The target is an RNA polymerase sigma-70 region 2 domain-containing protein from an unclassified Asticcacaulis.

Target sequence: MPAIRLETDIATAKSSGRSVDALDILIARVAAGERPALTAIYHLMAGKMLALLLDVTPDRAAAEGVITATFVAIWRRAEDFQTFPGTASDWLFSILRDEAVTALGSLDALLPAHPRLRH

Starting nanobody, numbered sequentially along the chain, as is the target: QVQLQESGGGSVQAGGSLKLSCAASGRTDLIDTIGWFRQAPGQDREFVATISKGGKTNYADSVKGRFTISRDNAKNTGYLQMNSLKPEDTAVYYCAALILRLGGPVIVKLYWGQGTQVTVSS

Structure prediction before any mutation:
Amino acid sequence: MPAIRLETDIATAKSSGRSVDALDILIARVAAGERPALTAIYHLMAGKMLALLLDVTPDRAAAEGVITATFVAIWRRAEDFQTFPGTASDWLFSILRDEAVTALGSLDALLPAHPRLRH
Amino acid sequence: QVQLQESGGGSVQAGGSLKLSCAASGRTDLIDTIGWFRQAPGQDREFVATISKGGKTNYADSVKGRFTISRDNAKNTGYLQMNSLKPEDTAVYYCAALILRLGGPVIVKLYWGQGTQVTVSS
């Protein structure tokens, strides 16, 4: 990751269920067509996504390709988040999982190691 | 730091209108996005609307066409005009302000107001 200093208060709004954080706002802005919001999501998430992918493939170029495809898909599908039953993080990782299956061909290798990639 | 204070909540009958305000103070020059969320009793807090510094807006499907978000950057205040109110709009409405800086070190920080009650009766 580039030099990133996150002053993120990820303290979620206290509720009886799903938490809301900066990712929720950023996904809404992506749905509105704002590229800086997509860049912010990339800075927050791409390192964690790469780490998860490298647990299931040694091919770094393929893993980076999956991340690229994931961010293209986030851009195209951001309006869908409004009806998604999980957190913003759950939604983002569901897209990563879809792209990883497409590119790497193994769903089972992703599920046992990383609960955030499960169905 | 940023502090947010909501106002303009209250009780109205179905079909009525309310205008919420969110006054920001503190380091307001860094606010990129103002948003509104709402929470009914026993429900998760849900997205209502956002507006960026550049004026781009996004709305939840449930409020599109009835609610309008706006901001006055000179007053550091966001607004939510709520028209054609329905009983299902009853909730505590929370203002949120996102600090987002992408040059140099990236900063992402979210601030919340205390909430203002909106009650819509049949």

None of these binders has been made or assayed, and all structures and binding effects are computed predictions.

The first mutant carries Asp32→Glu in the nanobody's CDR1 and ranks worse than its parent, the best design so far. Asp32 forms a salt bridge with the target's Arg29, whereas the glutamate mutant cannot be placed reliably on the target. The charge is conserved, which suggests that one extra methylene is enough to upset the geometry of the pair.

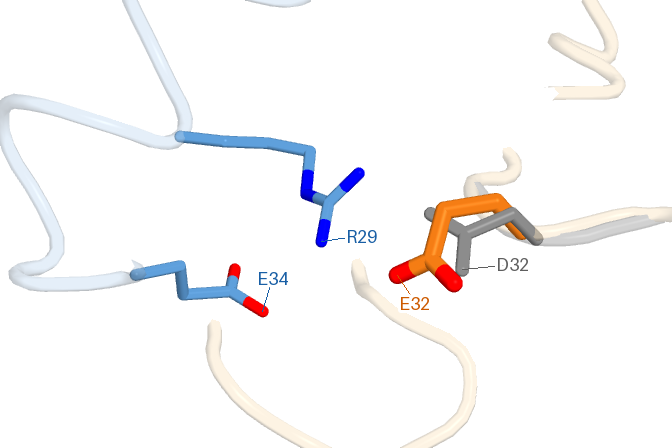
Asp32→Glu, overlaid on the parent's pose near target Arg29 and Glu34, with the old side chain in gray, the new one in orange and target residues in blue. Here and below, any dashes link polar atoms that lie close in one sampled model; some don't hold up in repeat predictions, and the text doesn't count them.

Thr33→Gln, at the next CDR1 position, is expected to reduce affinity. Threonine lies against the target's Ile25 and Arg29 and also hydrogen-bonds to the arginine. With glutamine, the binding mode becomes uncertain. A long, flexible amide is probably a poor substitute for a compact side chain that offers both a methyl and a hydroxyl.

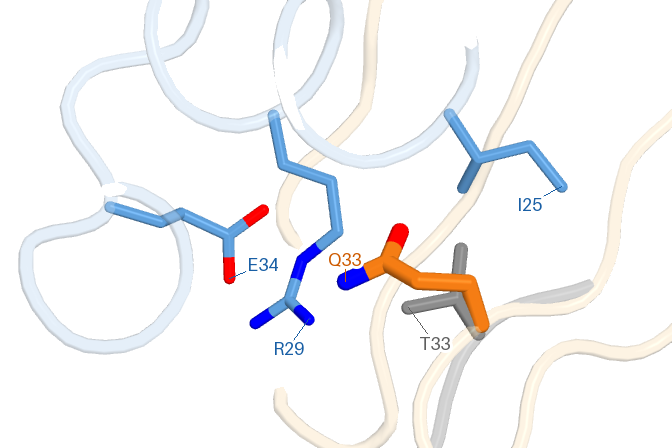
Thr33→Gln, overlaid on the parent's pose, with target Ile25, Arg29 and Glu34.

With Lys109→Arg in CDR3, predicted affinity is essentially unchanged. Lysine rests against the target's Glu7, and arginine keeps that contact while adding a salt bridge to it. The new ion pair may earn little because both charges must give up some water to form it. The parent is retained.

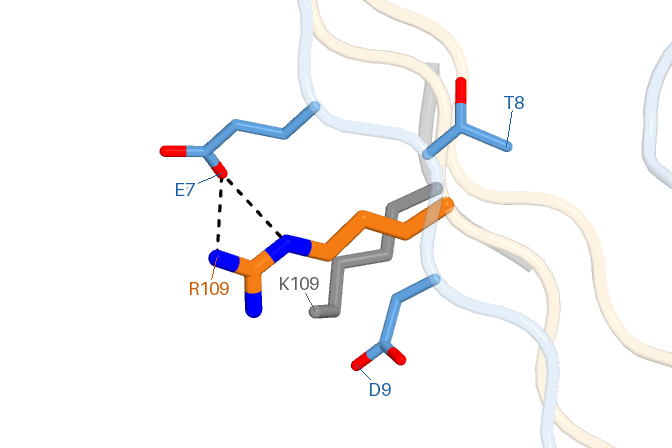
Lys109→Arg beside target Glu7, Thr8 and Asp9.

The CDR3 mutant Val106→Ala underperforms in silico. Valine leans on His43 in a target helix, and trimming it to alanine leaves no dependable model of the complex. The two lost methyl groups plausibly supply the reach needed to cover the histidine.

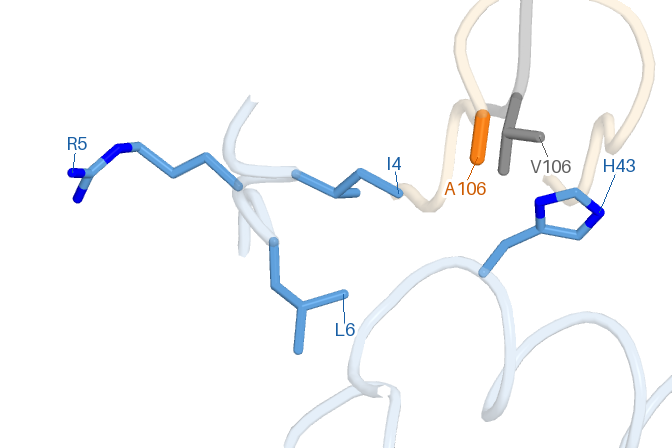
Val106→Ala with target Ile4, Arg5, Leu6 and His43.

Thr57→Ser, in CDR2, ranks level with the parent. Both residues only graze the target's Ala32, so the methyl group that distinguishes them seems to do little at the interface. Threonine stays.

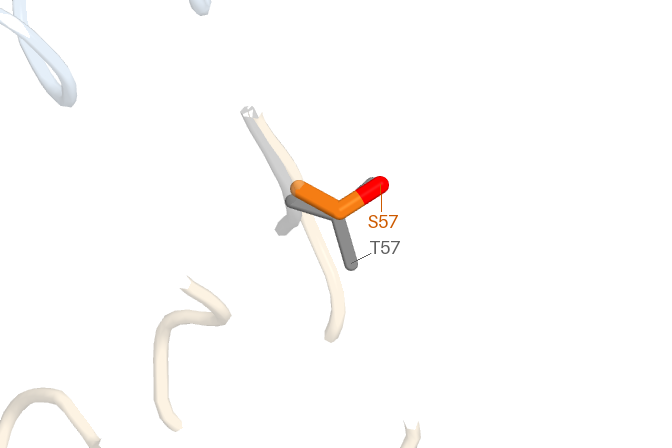
Thr57→Ser, with no target residue near enough to be drawn.

Lys109→Leu in CDR3 is expected to enhance affinity. Leucine lies against the target's Glu7 just as lysine does, although it cannot pair with the charge. Since arginine's salt bridge brought no gain, this position may be better served by nonpolar contact, perhaps with the glutamate's methylenes, than by charge complementarity. This mutant becomes the parent.

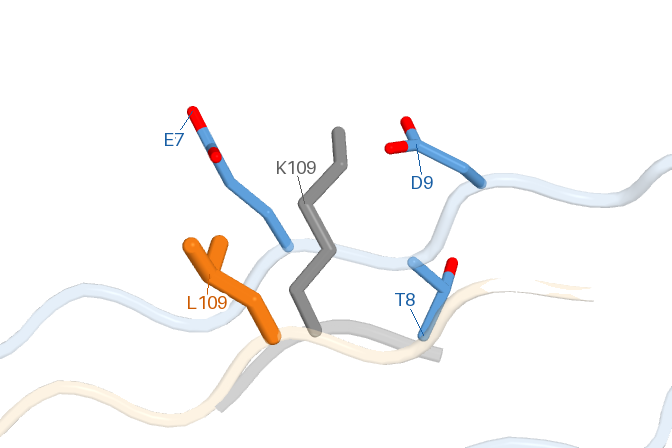
Lys109→Leu beside target Glu7, Thr8 and Asp9.

When CDR1 receives Asp32→Tyr, predicted affinity decreases sharply. The carboxylate that pairs with the target's Arg29 gives way to a bulky neutral ring, and no convincing pose emerges. Aromatic rings can stack on arginine, but this site appears to prefer a small anion.

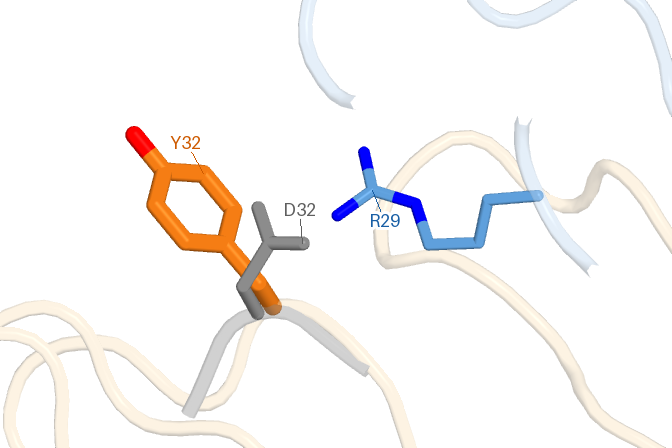
Asp32→Tyr, overlaid on the parent's pose, with target Arg29.

Tyr111→Leu, at the end of CDR3, ranks far worse. The tyrosine makes only a glancing contact with the target's Asp9, yet the leucine mutant has no well-defined position on the target. So slight a contact does not explain so large a loss.

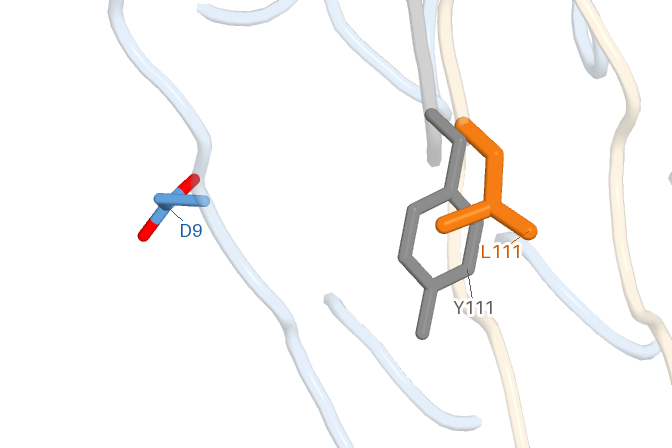
Tyr111→Leu near target Asp9.

One mutant combines Ser52→Gly and Tyr59→Ile in CDR2 with Leu102→Tyr in CDR3, and it underperforms badly in silico. In the parent, Ser52 hydrogen-bonds to the target's Glu34, the backbone of Tyr59 bonds to target Gln82, and Leu102 nestles against target Pro36, Thr39 and Ala40. The mutant's complex cannot be modelled with confidence. Glycine removes a hydroxyl and tyrosine may crowd the helix surface that leucine fits, but the loss cannot be assigned to any one of the three replacements.

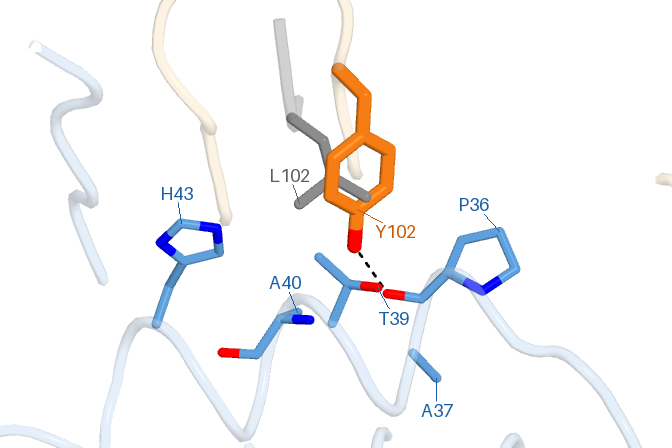
Leu102→Tyr, one of the three replacements, with target Pro36, Ala37, Thr39, Ala40 and His43.

Gly104→Lys in CDR3 is expected to reduce affinity greatly. The glycine has no persistent contact with the target, and with lysine the whole pose becomes doubtful. No lost contact accounts for this, though an effect on the shape or charge of the loop is possible.

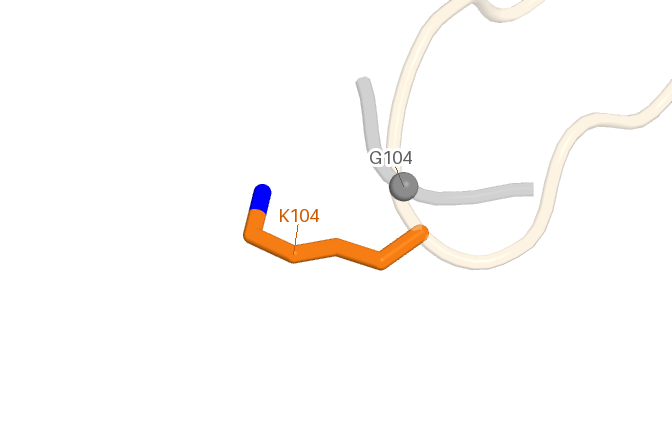
Gly104→Lys, overlaid on the parent's pose, with no target residue near enough to be drawn.

Together, Asp32→Ser in CDR1, Asn58→Asp in CDR2 and Leu110→Ala in CDR3 rank far below the parent. All three original residues engage the target. Asp32 pairs with Arg29, while Asn58 bonds to the backbone of Ala28 and touches Ala32. Leu110 lies on the target's Asp21 and Ile25 and shares a main-chain hydrogen bond with its Asp9. The mutant, which has no trustworthy pose, gives up an ion pair, an amide donor and nonpolar bulk at once, so their separate costs are unknown.

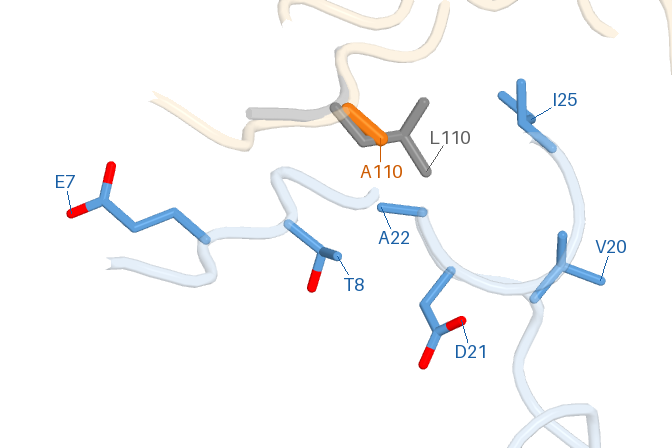
Leu110→Ala, one of the three replacements, overlaid on the parent's pose with target Glu7, Thr8, Val20, Asp21, Ala22 and Ile25.

Predicted affinity decreases with Ile107→Tyr in CDR3. Isoleucine brushes the target's Arg5, and tyrosine finds no lasting partner on the target. The larger ring thus adds nothing to the interface, although the loss of so light a contact may not be the whole explanation.

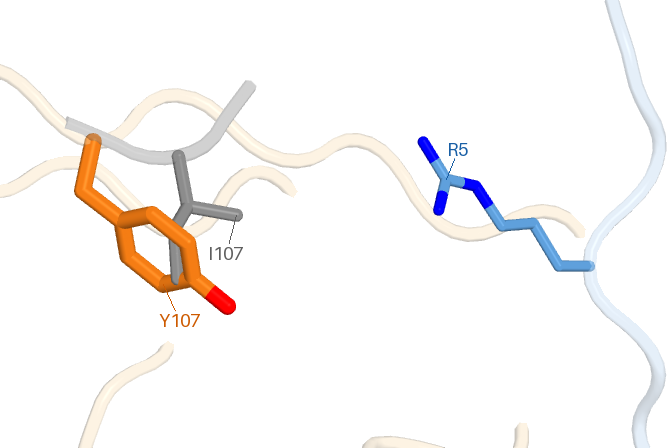
Ile107→Tyr near target Arg5.

The CDR1 mutant Asp32→Asn ranks much worse than the parent. Asparagine has nearly the shape of aspartate but cannot form its salt bridge with the target's Arg29, and the binding mode is again unresolved. The single replacements here support one inference: charge matters most, since neutral asparagine and tyrosine cost more than glutamate, but length matters too.

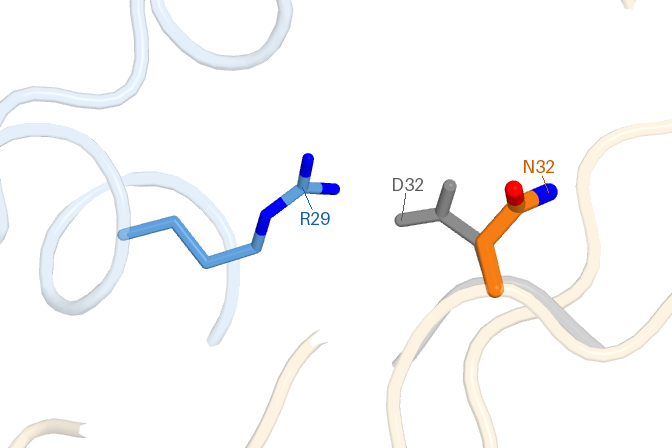
Asp32→Asn, overlaid on the parent's pose, with target Arg29.

Asn58→Tyr, in CDR2, outperforms the parent in silico by a wide margin. Asparagine hydrogen-bonds to the backbone of the target's Ala28 and touches its Ala32. Tyrosine gives up that bond but spreads over target Ala28, Ala31, Ala32, Glu79 and Gln82, and forms a new hydrogen bond to Gln82. Alanines leave a shallow nonpolar surface on a helix, which likely suits a flat ring long enough to reach the neighboring helix as well.

The pose shifts, and the nanobody's framework loses some contacts: Phe37 and Arg45 no longer lie against the target's Val20, nor Asp44 against its Arg18. The broader contact at position 58 evidently outweighs these losses, and the mutant becomes the parent.

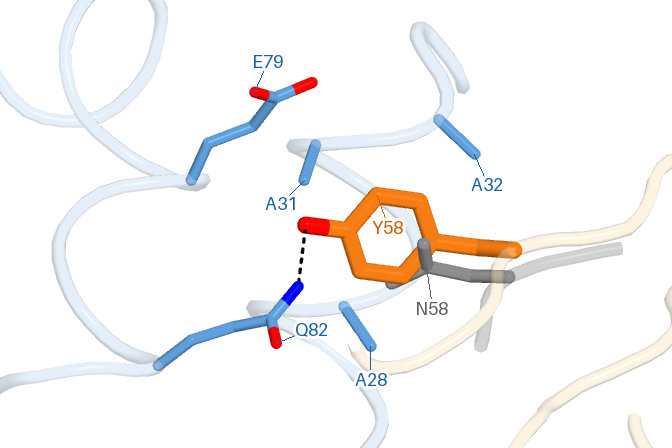
Asn58→Tyr with target Ala28, Ala31, Ala32, Glu79 and Gln82.

Combining Tyr59→Phe in CDR2 with Gly104→Tyr and Tyr111→Asn in CDR3 leaves the ranking about the same. Phe59 preserves the hydrogen bond to the target's Gln82, which comes from the backbone and needs no hydroxyl. Positions 104 and 111 have no stable target contact in the parent, whereas Tyr104 meets target Pro2 and Asn111 skims target Asp9. The pose moves, bringing framework Phe37 back to the target's Val20 and framework Asp44 to its Gly17 and the backbone of its Arg18. These additions yield no net gain, and none of the replacements is kept. Still, in this combination neither Gly104 nor Tyr111 is indispensable.

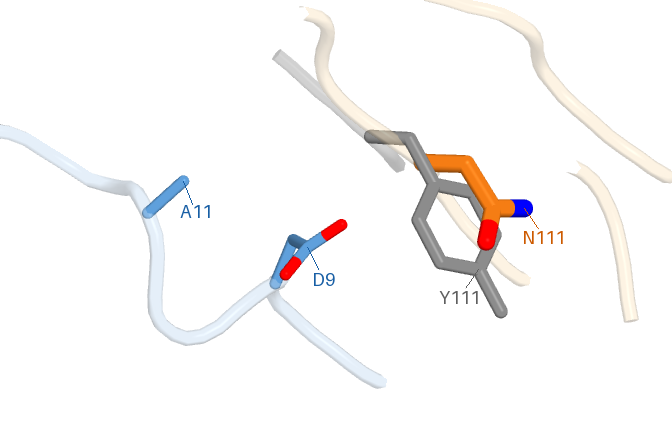
Tyr111→Asn, one of the three replacements, with target Asp9 and Ala11.

Predicted affinity increases when Asp29→Phe and Leu30→Gly in CDR1 are joined by Gly104→Asp in CDR3. Binder positions 29 and 30 make no consistent target contact before or after, and Asp104 gains only a faint one with the target's Ala3. The pose shifts again. Binder Phe37 regains target Val20, Asp44 regains Arg18 and Leu98 meets Ala22, while Leu110 leaves Ile25. The benefit may be indirect, arising from how the loops seat the nanobody, and no single replacement can be credited. All three pass into the new parent.

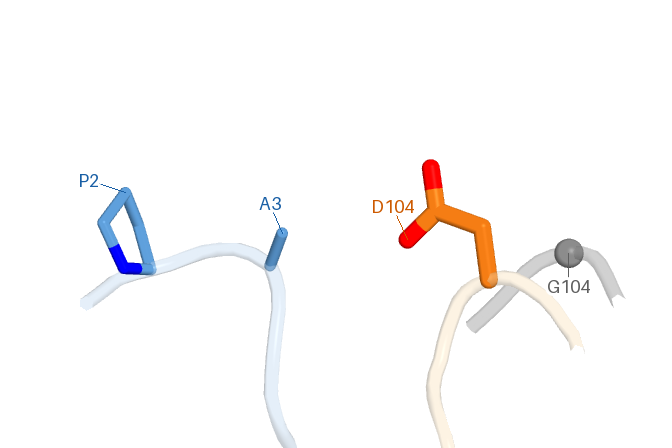
Gly104→Asp, one of the three replacements, with target Pro2 and Ala3.

Asp104→Gln in CDR3 is expected to reduce affinity severely. Aspartate only just reaches the target's Ala3, yet with glutamine the nanobody no longer settles into a credible pose. The contacts do not explain this. Nor does a simple rule of size or charge, since glycine and, in a triple mutant, tyrosine are tolerated here while lysine and glutamine are not. Aspartate is retained.

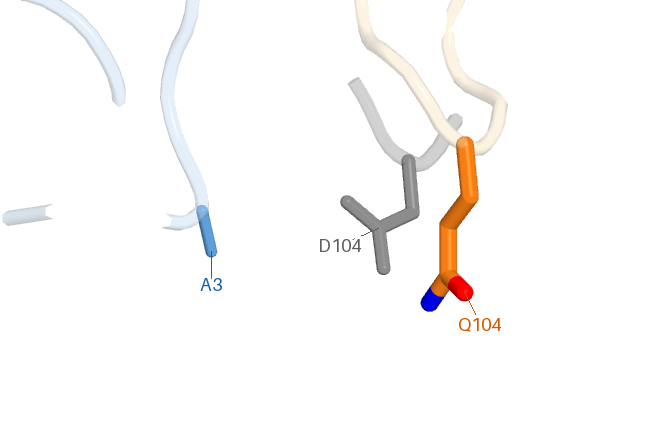
Asp104→Gln, overlaid on the parent's pose, with target Ala3.

The best design overall therefore carries Asp29→Phe, Leu30→Gly, Asn58→Tyr, Gly104→Asp and Lys109→Leu. It ranks far better than the starting nanobody, and its interface is predicted with confidence.

Final sequence: QVQLQESGGGSVQAGGSLKLSCAASGRTFGIDTIGWFRQAPGQDREFVATISKGGKTYYADSVKGRFTISRDNAKNTGYLQMNSLKPEDTAVYYCAALILRLGDPVIVLLYWGQGTQVTVSS

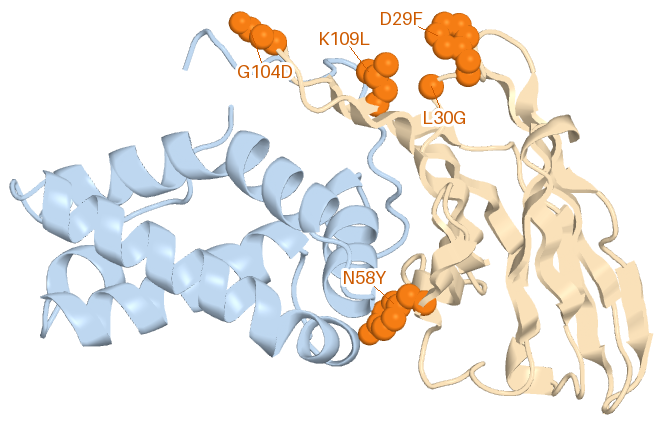
The final complex, with the target in pale blue, the binder in pale orange and the side chains that differ from the start as orange spheres.

Against this target, the predictions favor a binder that holds Arg29 with a short carboxylate at position 32 and a compact threonine at 33. In CDR2 they favor tyrosine at 58, the largest gain from a single replacement, covering the target's Ala28, Ala31 and Ala32 and reaching its Glu79 and Gln82. Binder Ser52 bonds to target Glu34, and the backbones of binder residues 59 and 61 also hold Gln82.

Along CDR3, the favored contacts are mostly aliphatic. Binder Leu98 and Leu110 lie on the target between Asp21 and Leu26, Leu100 and Leu102 between Pro36 and Ala40, and Val106 and Val108 on His43 and Leu44. At 109, leucine is preferred to a positive charge, even beside the target's Glu7. Framework Phe37, Arg45 and Trp112 complete the modelled interface around the target's Val20.

The predictions argue against neutralizing or lengthening the binder's Asp32, putting glutamine at 33, shrinking Val106 or placing tyrosine at 107. They also disfavor lysine or glutamine at 104 and leucine at 111, positions that are sensitive although they scarcely meet the target.